User: The target is a DNA primase, possibly just one domain of it, from the Rhizobium/Agrobacterium group. The binder is a nanobody, numbered sequentially along its chain.

Target: MITAINGIPDQFLRPEQDWLNELDMTAFEGRQFNAVYEALSLAITGLSGVMNQPRSKTDRGLKPAGEYLSTMLEFMHSERTRLIETLNHRKPKDDDEAHNRMCLLVQYEAECEDMKVEELAAFVLSLQGNGEAID

Starting nanobody: EVQLVESGGGLVQAGGSLRLSCAASGRTRSLYAMGWFRQAPGKERTFVARIRWISGITYYADSVKGRFTISRDNAKNTVYLQMNSLKPEDTAIYYCAANIRASPEDEYQYWGQGTQVTVSS

Structure prediction before any mutation:
Amino acid sequence: MITAINGIPDQFLRPEQDWLNELDMTAFEGRQFNAVYEALSLAITGLSGVMNQPRSKTDRGLKPAGEYLSTMLEFMHSERTRLIETLNHRKPKDDDEAHNRMCLLVQYEAECEDMKVEELAAFVLSLQGNGEAID
Amino acid sequence: EVQLVESGGGLVQAGGSLRLSCAASGRTRSLYAMGWFRQAPGKERTFVARIRWISGITYYADSVKGRFTISRDNAKNTVYLQMNSLKPEDTAIYYCAANIRASPEDEYQYWGQGTQVTVSS
């Protein structure tokens, strides 16, 4: 049975959200994760910068264009997190992949200002434990 | 967007324990961190604990360190707050919150409705 609104099948009601979860990041290899991470990080920085300008917001909130950019920013954050989640669950095939995985996961976690060194160190050591993560 | 539903609040005697749960639904793959905040009557909402979603790294307010433990179950998209050695000053509405952006890391975009915790002397 097809659920529809105004004759439009349900699978087309949010087309931009439907296909995003179908993009397969598990096909990425090695430095491809880094390239996508860097691109998304640049987009996040750029969108954040423009959103803070008067043409995007007032003292009381976002203008319509600022609301659009905020949605794009949320999407870019979502995709960067999905990339890291994909990498987190990948078992590296060799030392080069293991090193690359460790560096990128650490970079993602160390982005905040109040990171505790001992907790970050424990996280790094857990990556050497080859995915024997504490659930 | 992310929806958060808290549970596990209630009335407990001082020295007792409670476990709060917060189930996340919606676009939960965008989670950077989840946390707990609390608001006593007539007071500002204050931070209690947070956990980084992917790494499991935790941070606690000094007032609860050693007594409260935050944890997560990524398979269930659920975060927990185990509250031990409860004191009357822990009485508050406890809110679950989700942060989908790493910066600023103390900015939370999604909030639950809150669950009441009352600690009687």
């Amino acid at each position: 049975m097809i659920t529809a609104i105004n004759g439009i099948p349900d699978q087309f009601l949010r087309p931009e959200q439907d296909w995003l979860n179908e993009l397969d990041m598990t096909a990425f290899e090695g430095r491809q994760f880094n390239a996508v991470y860097e691109a998304l990080s640049l987009a996040i920085t750029g969108l954040s910068g423009v959103m803070n300008q008067p043409r995007s917001k007032t003292d009381r909130g976002l203008k319509p264009a600022g609301e659009y950019l905020s949605t794009m920013l949320e999407f870019m954050h979502s995709e960067r997190t999905r990339l890291i989640e994909t990498l987190n669950h990948r078992k590296p095939k060799d030392d080069d992949e293991a090193h690359n995985r460790m560096c990128l996961l650490v970079q993602y976690e160390a982005e905040c200002e109040d990171m505790k060194v001992e907790e970050l160190a424990a996280f790094v050591l857990s990556l050497q434990g080859n995915g024997e993560a504490i659930d | 967007e992310v929806q958060l539903v808290e549970s596990g609040g209630g009335l407990v005697q001082a020295g007792g324990s409670l476990r709060l749960s917060c189930a996340a639904s919606g676009r939960t793959r965008s989670l950077y961190a989840m946390g707990w905040f609390r608001q006593a009557p007539g007071k500002e909402r204050t931070f209690v604990a947070r956990i980084r979603w992917i790494s499991g790294i935790t941070y606690y307010a000094d007032s609860v360190k050693g007594r409260f433990t935050i944890s997560r179950d990524n398979a269930k998209n659920t975060v927990y707050l185990q509250m031990n050695s409860l004191k009357p000053e822990d009485t508050a509405i406890y809110y679950c919150a989700a942060n989908i952006r790493a910066s600023p890391e103390d900015e939370y975009q999604y909030w639950g409705q809150g669950t009441q915790v009352t600690v009687s002397s």

What is the site like?

Reply: It is largely helical and rich in acidic residues, centred on target residues 70–88 and 108–123, with a loop from Cys112 to Lys116. All structures and outcomes here are computed, not measured. Each trial is compared with the template, the best design so far.

User: Would the nanobody with R101A, in CDR3, outcompete the starting template?

Reply: Plausibly not; they are predicted to be evenly matched. Arg101 lies against the target's Leu73 and His77, and alanine keeps only the His77 contact. The long side chain seems dispensable here.

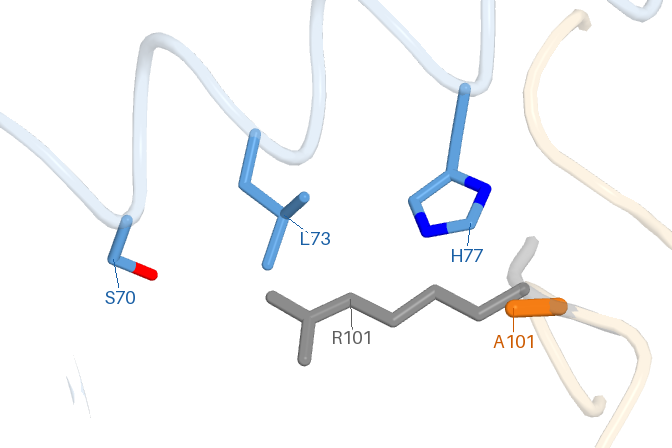
R101A near target Ser70, Leu73 and His77, with the old side chain gray, the new one orange and target residues blue. In every panel, a dashed line is a polar contact in that particular model; the discussion ignores those that don't recur across predictions.

User: Weaker or stronger: the binder with R50Y, in CDR2?

Reply: Weaker, by prediction. Arg50 forms a salt bridge with the target's Asp114, which uncharged tyrosine cannot replace. That may explain the drop, but the variant's placement is too uncertain to tell.

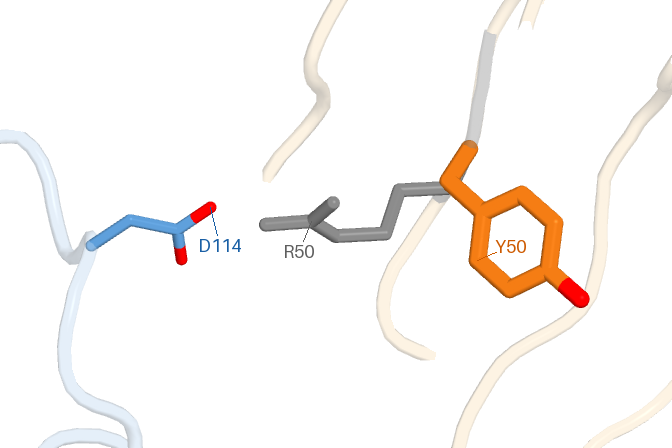
R50Y, overlaid on the template's pose, near target Asp114.

User: Is R27L, in CDR1, affinity-enhancing, affinity-reducing or neutral?

Reply: Strongly affinity-enhancing in the prediction, and it becomes the template. Arg27 hydrogen-bonds to the target's Ser78, whereas leucine finds no lasting partner. Nearby, binder Arg29 gains a salt bridge to Glu74, and Ser30's backbone bonds to Ser78. The benefit may come from the loop resettling.

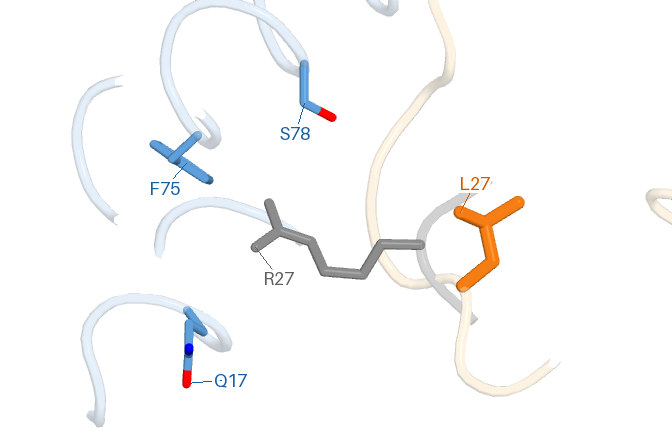
R27L near target Gln17, Phe75 and Ser78.

User: Does S30H, also in CDR1, enhance binding?

Reply: Yes, it is predicted to, and it joins the template. Histidine keeps serine's backbone bond to the target's Ser78 and its contacts with Thr81 and Arg82. It also rests on Ser78 and hydrogen-bonds to Glu85. The larger polar ring seems to span this helix better, although binder Arg29 loses its salt bridge.

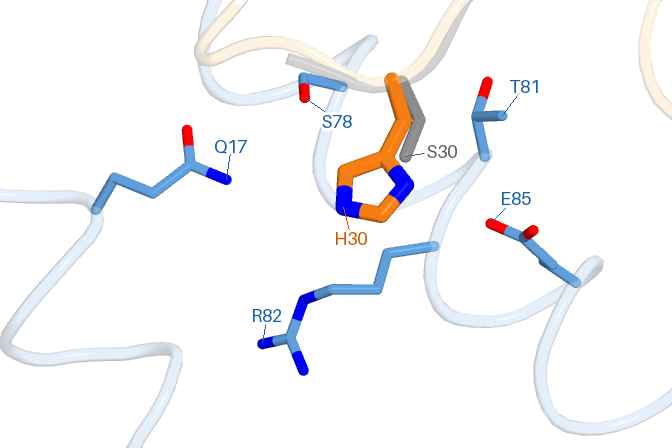
S30H near target Ser78, Thr81, Arg82 and Glu85.

User: Would the R101G variant outcompete the template?

Reply: No, it is predicted to lose by a wide margin. In this template, Arg101 hydrogen-bonds to the target's Ser70 and lies along Leu73, Glu74 and His77. Glycine retains only a backbone bond to His77. Since alanine was tolerated earlier, glycine may leave too little to pack or make CDR3 too flexible.

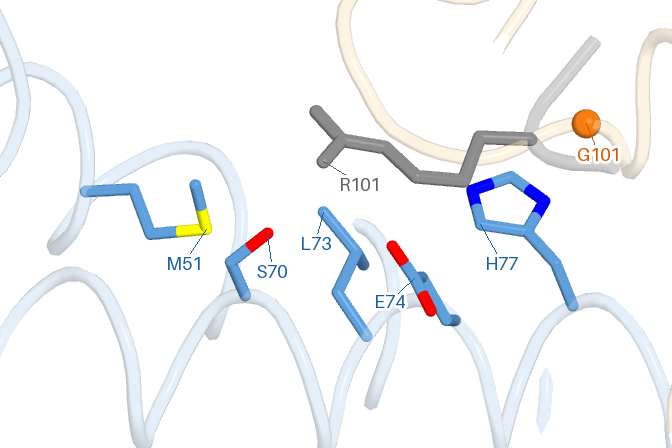
R101G near target Ser70, Leu73, Glu74 and His77.

User: Weaker or stronger with S55L, in CDR2?

Reply: Neither, according to the model. Serine's hydrogen bond to the target's Glu109 disappears, while leucine still touches Glu109 and Phe123 and also reaches Asn88 and Leu105. The added packing may offset the lost bond.

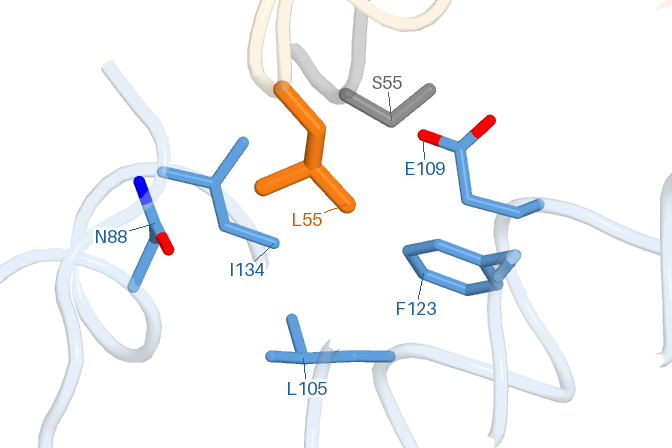
S55L near target Asn88, Leu105, Glu109 and Phe123.

User: How would you classify Y110D, in CDR3?

Reply: Neutral for predicted affinity. Tyr110 leans on and hydrogen-bonds to the target's Glu74, while aspartate makes no consistent contact. Binder Arg29 regains its salt bridge to Glu74, which may compensate.

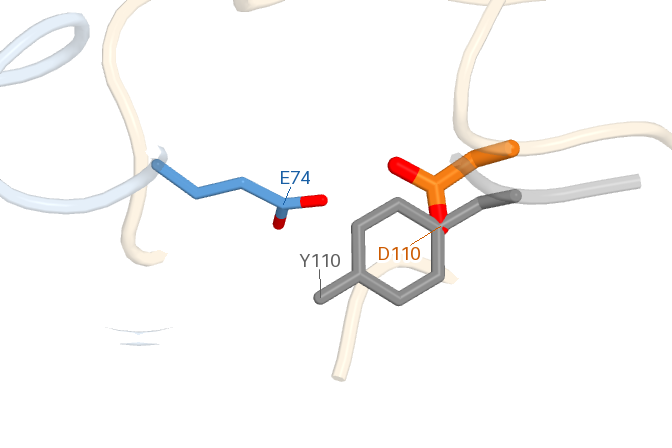
Y110D near target Glu74.

User: Does I100M, in CDR3, enhance binding?

Reply: No, it sharply reduces predicted binding. Both side chains touch the target's Glu74, but neighbouring binder Arg101 loses its Glu74 contact and its backbone bond to His77, gaining one to Ser70's backbone. Branched isoleucine may brace the loop better than flexible methionine.

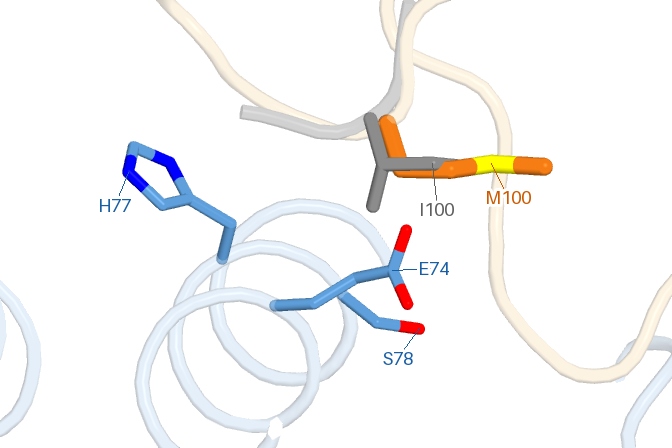
I100M near target Glu74, His77 and Ser78.

User: Would R29I+H30Q, in CDR1, outcompete the template?

Reply: No, it is expected to lose badly. In the template, Arg29 rests against the target's Glu74, Phe75 and Ser78, and His30 reaches from Ser78 to Glu85. The variant cannot be placed reliably, and the paired result does not show which substitution is responsible.

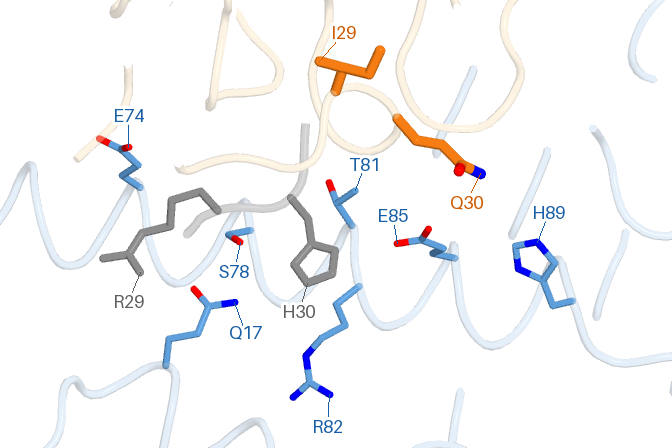
R29I+H30Q, overlaid on the template's pose, near target Glu74, Ser78, Thr81, Arg82 and Glu85.

User: Weaker or stronger with H30P?

Reply: Much weaker, by prediction. Proline lacks a backbone NH and cannot supply histidine's hydrogen bond to the target's Glu85. It may also distort CDR1 beside Ser78, though without a dependable pose this remains an inference.

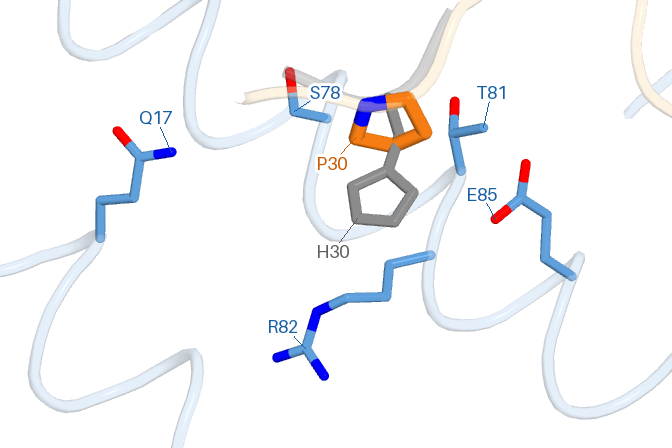
H30P near target Ser78, Thr81, Arg82 and Glu85.

User: Is Y32E, in CDR1, enhancing, reducing or neutral?

Reply: Neutral, as modelled. Tyr32 sits against the target's Tyr108 and bonds to the backbone of Cys112. Glutamate instead hydrogen-bonds to His77, perhaps making up for those contacts and for others lost nearby.

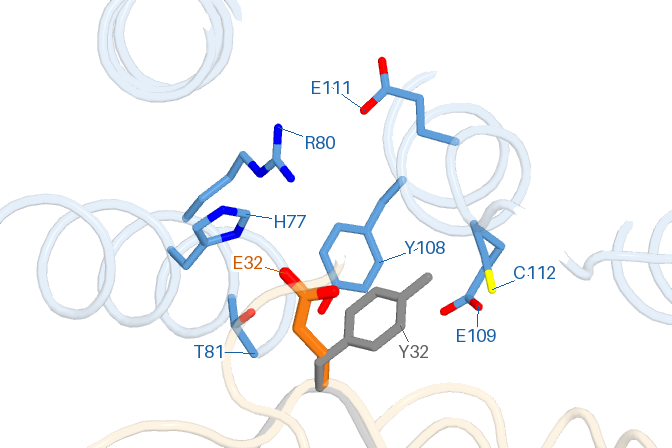
Y32E near target His77, Tyr108 and Cys112.

User: Does R101Y enhance binding?

Reply: No, predicted binding falls. Tyrosine still covers the target's Leu73, Glu74 and His77, but the hydrogen bonds to Ser70 and His77 are gone. Given alanine's earlier result, lost charge alone is an unlikely cause; the rigid ring may fit poorly.

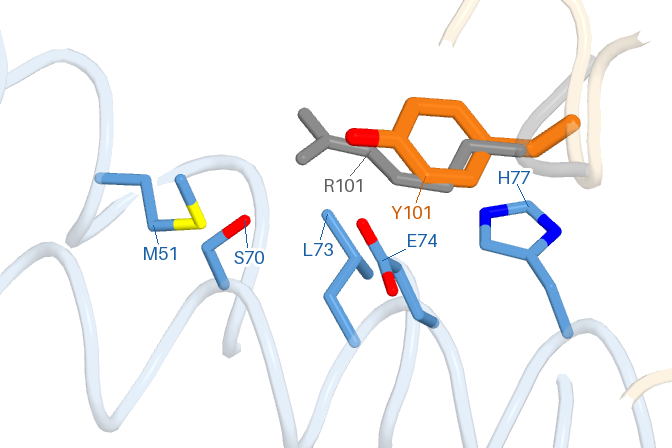
R101Y near target Ser70, Leu73, Glu74 and His77.

User: Would L31F+I57V, in CDR1 and CDR2, outcompete the template?

Reply: Yes, it is predicted to, and both substitutions are carried forward. Binder residue 31 only grazes the target's Thr81 and Tyr108, before and after. At 57, the smaller valine keeps Phe123 but trades Glu109 and Met115 for Glu119 and Ala122. Binder Arg50 switches its salt bridge from Asp114 to Glu119, and Leu27 now meets Gln17. The nanobody may be seated better, but neither substitution can be credited alone.

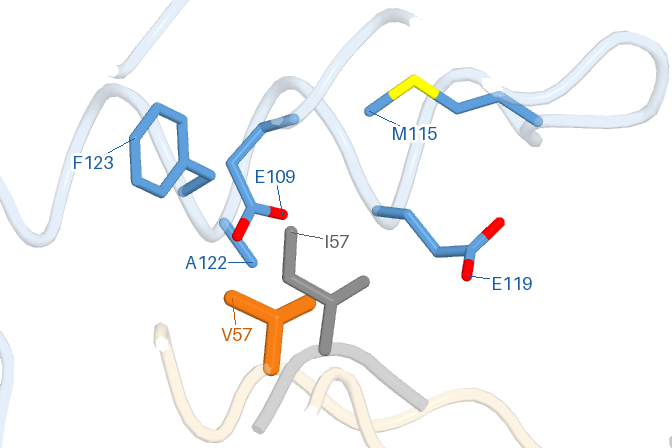
I57V near target Glu109, Met115, Glu119, Ala122 and Phe123.

User: Weaker or stronger with L27R?

Reply: Neither, in the prediction. Leucine touches the target's Gln17, while the restored arginine touches Pro15 instead of returning to Ser78. Leucine's earlier advantage apparently depends on the rest of the binder, which has since changed.

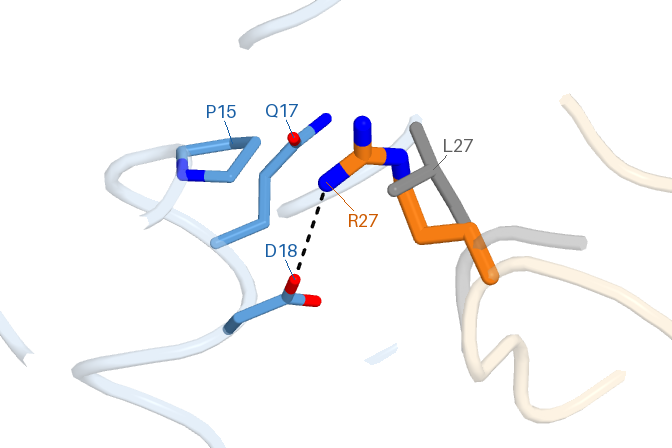
L27R near target Pro15, Gln17 and Asp18.

User: How would you classify S55K?

Reply: Affinity-reducing, as computed. Lysine keeps the target's Phe123 contact and trades serine's Glu109 hydrogen bond for one to Asn88. It also brings positive charge near the target's own Arg101. Since leucine lost the Glu109 bond without penalty, repulsion is the likelier cause.

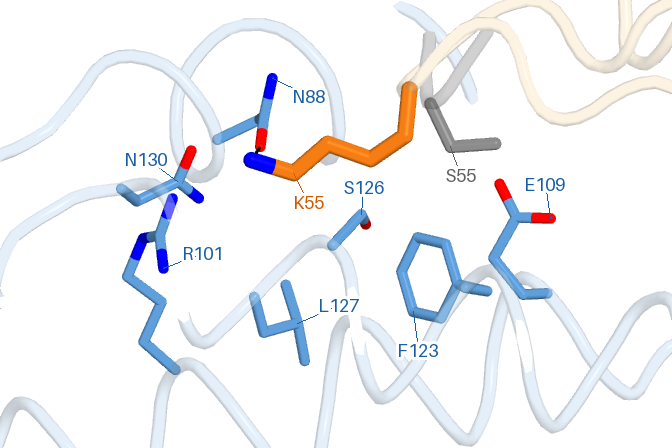
S55K near target Asn88, Arg101, Glu109 and Phe123.

User: Does R101K, back in the binder's CDR3, enhance binding?

Reply: No, predicted binding is about the same. Lysine keeps arginine's contacts with the target's Leu73 and His77 and adds Glu74. A similarly flexible chain seems to serve equally well.

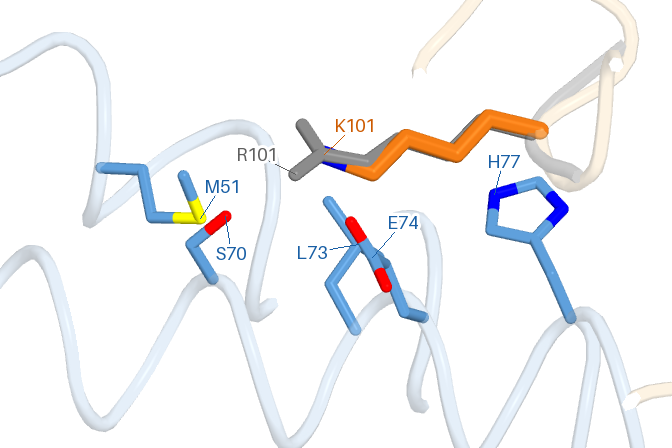
R101K near target Leu73, Glu74 and His77.

User: Would Y59F, in CDR2, outcompete the template?

Reply: Plausibly not; they look evenly matched in the model. Phenylalanine stays against the target's Lys116 and Glu119 and loses Glu118, suggesting that the hydroxyl contributes little.

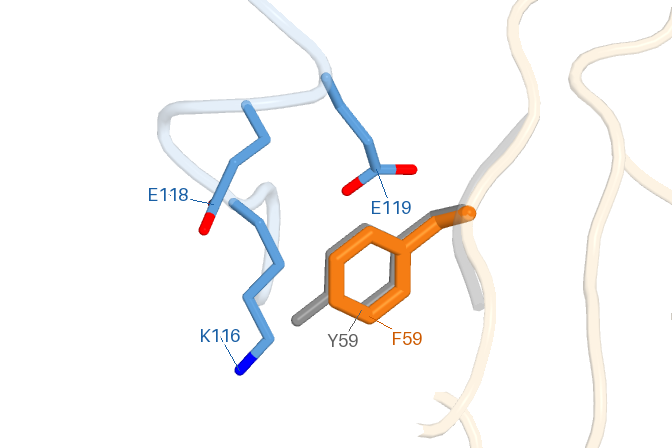
Y59F near target Lys116, Glu118 and Glu119.

User: Which design is best overall?

Reply: The one carrying R27L+S30H+L31F+I57V. It has a confidently modelled interface and is predicted to bind far better than the starting nanobody.

Final sequence: EVQLVESGGGLVQAGGSLRLSCAASGLTRHFYAMGWFRQAPGKERTFVARIRWISGVTYYADSVKGRFTISRDNAKNTVYLQMNSLKPEDTAIYYCAANIRASPEDEYQYWGQGTQVTVSS

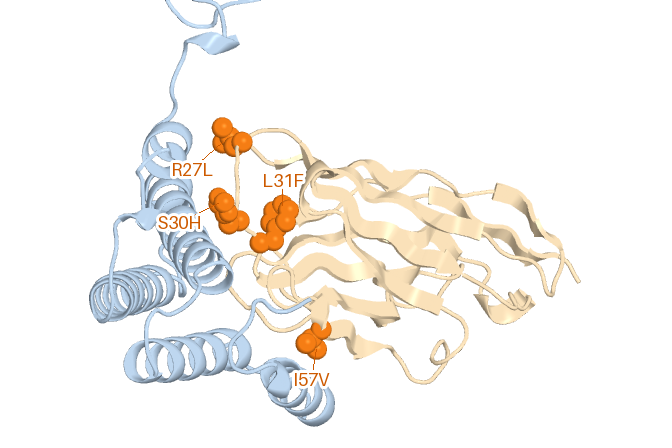
The final complex, with the target pale blue, the binder pale orange and the side chains that differ from the start as orange spheres.

User: What does this target want from a binder?

Reply: In CDR1, the predictions favor histidine at 30, lying along the target's Ser78, Thr81 and Arg82 and bonding to Glu85. Leucine at 27 helps early, though arginine matches it later.

In CDR2, they favor arginine at 50 facing the acidic patch around Asp114 and Glu119. Binder Arg52 pairs with Glu109 and Glu119, and Ile54 lies between Ile84 and Tyr108, though neither is tested by substitution. Valine at 57, against Ala122 and Phe123, is favored together with Phe31. Serine or leucine suits 55, and either tyrosine or phenylalanine suits 59.

In CDR3, they favor branched isoleucine at 100, and arginine, lysine or, in the starting design, alanine at 101, against His77. The tyrosines at binder positions 32 and 110 appear replaceable.

The predictions argue against proline at 30, the R29I+H30Q pair, tyrosine at 50, lysine at 55, methionine at 100, and glycine or tyrosine at 101.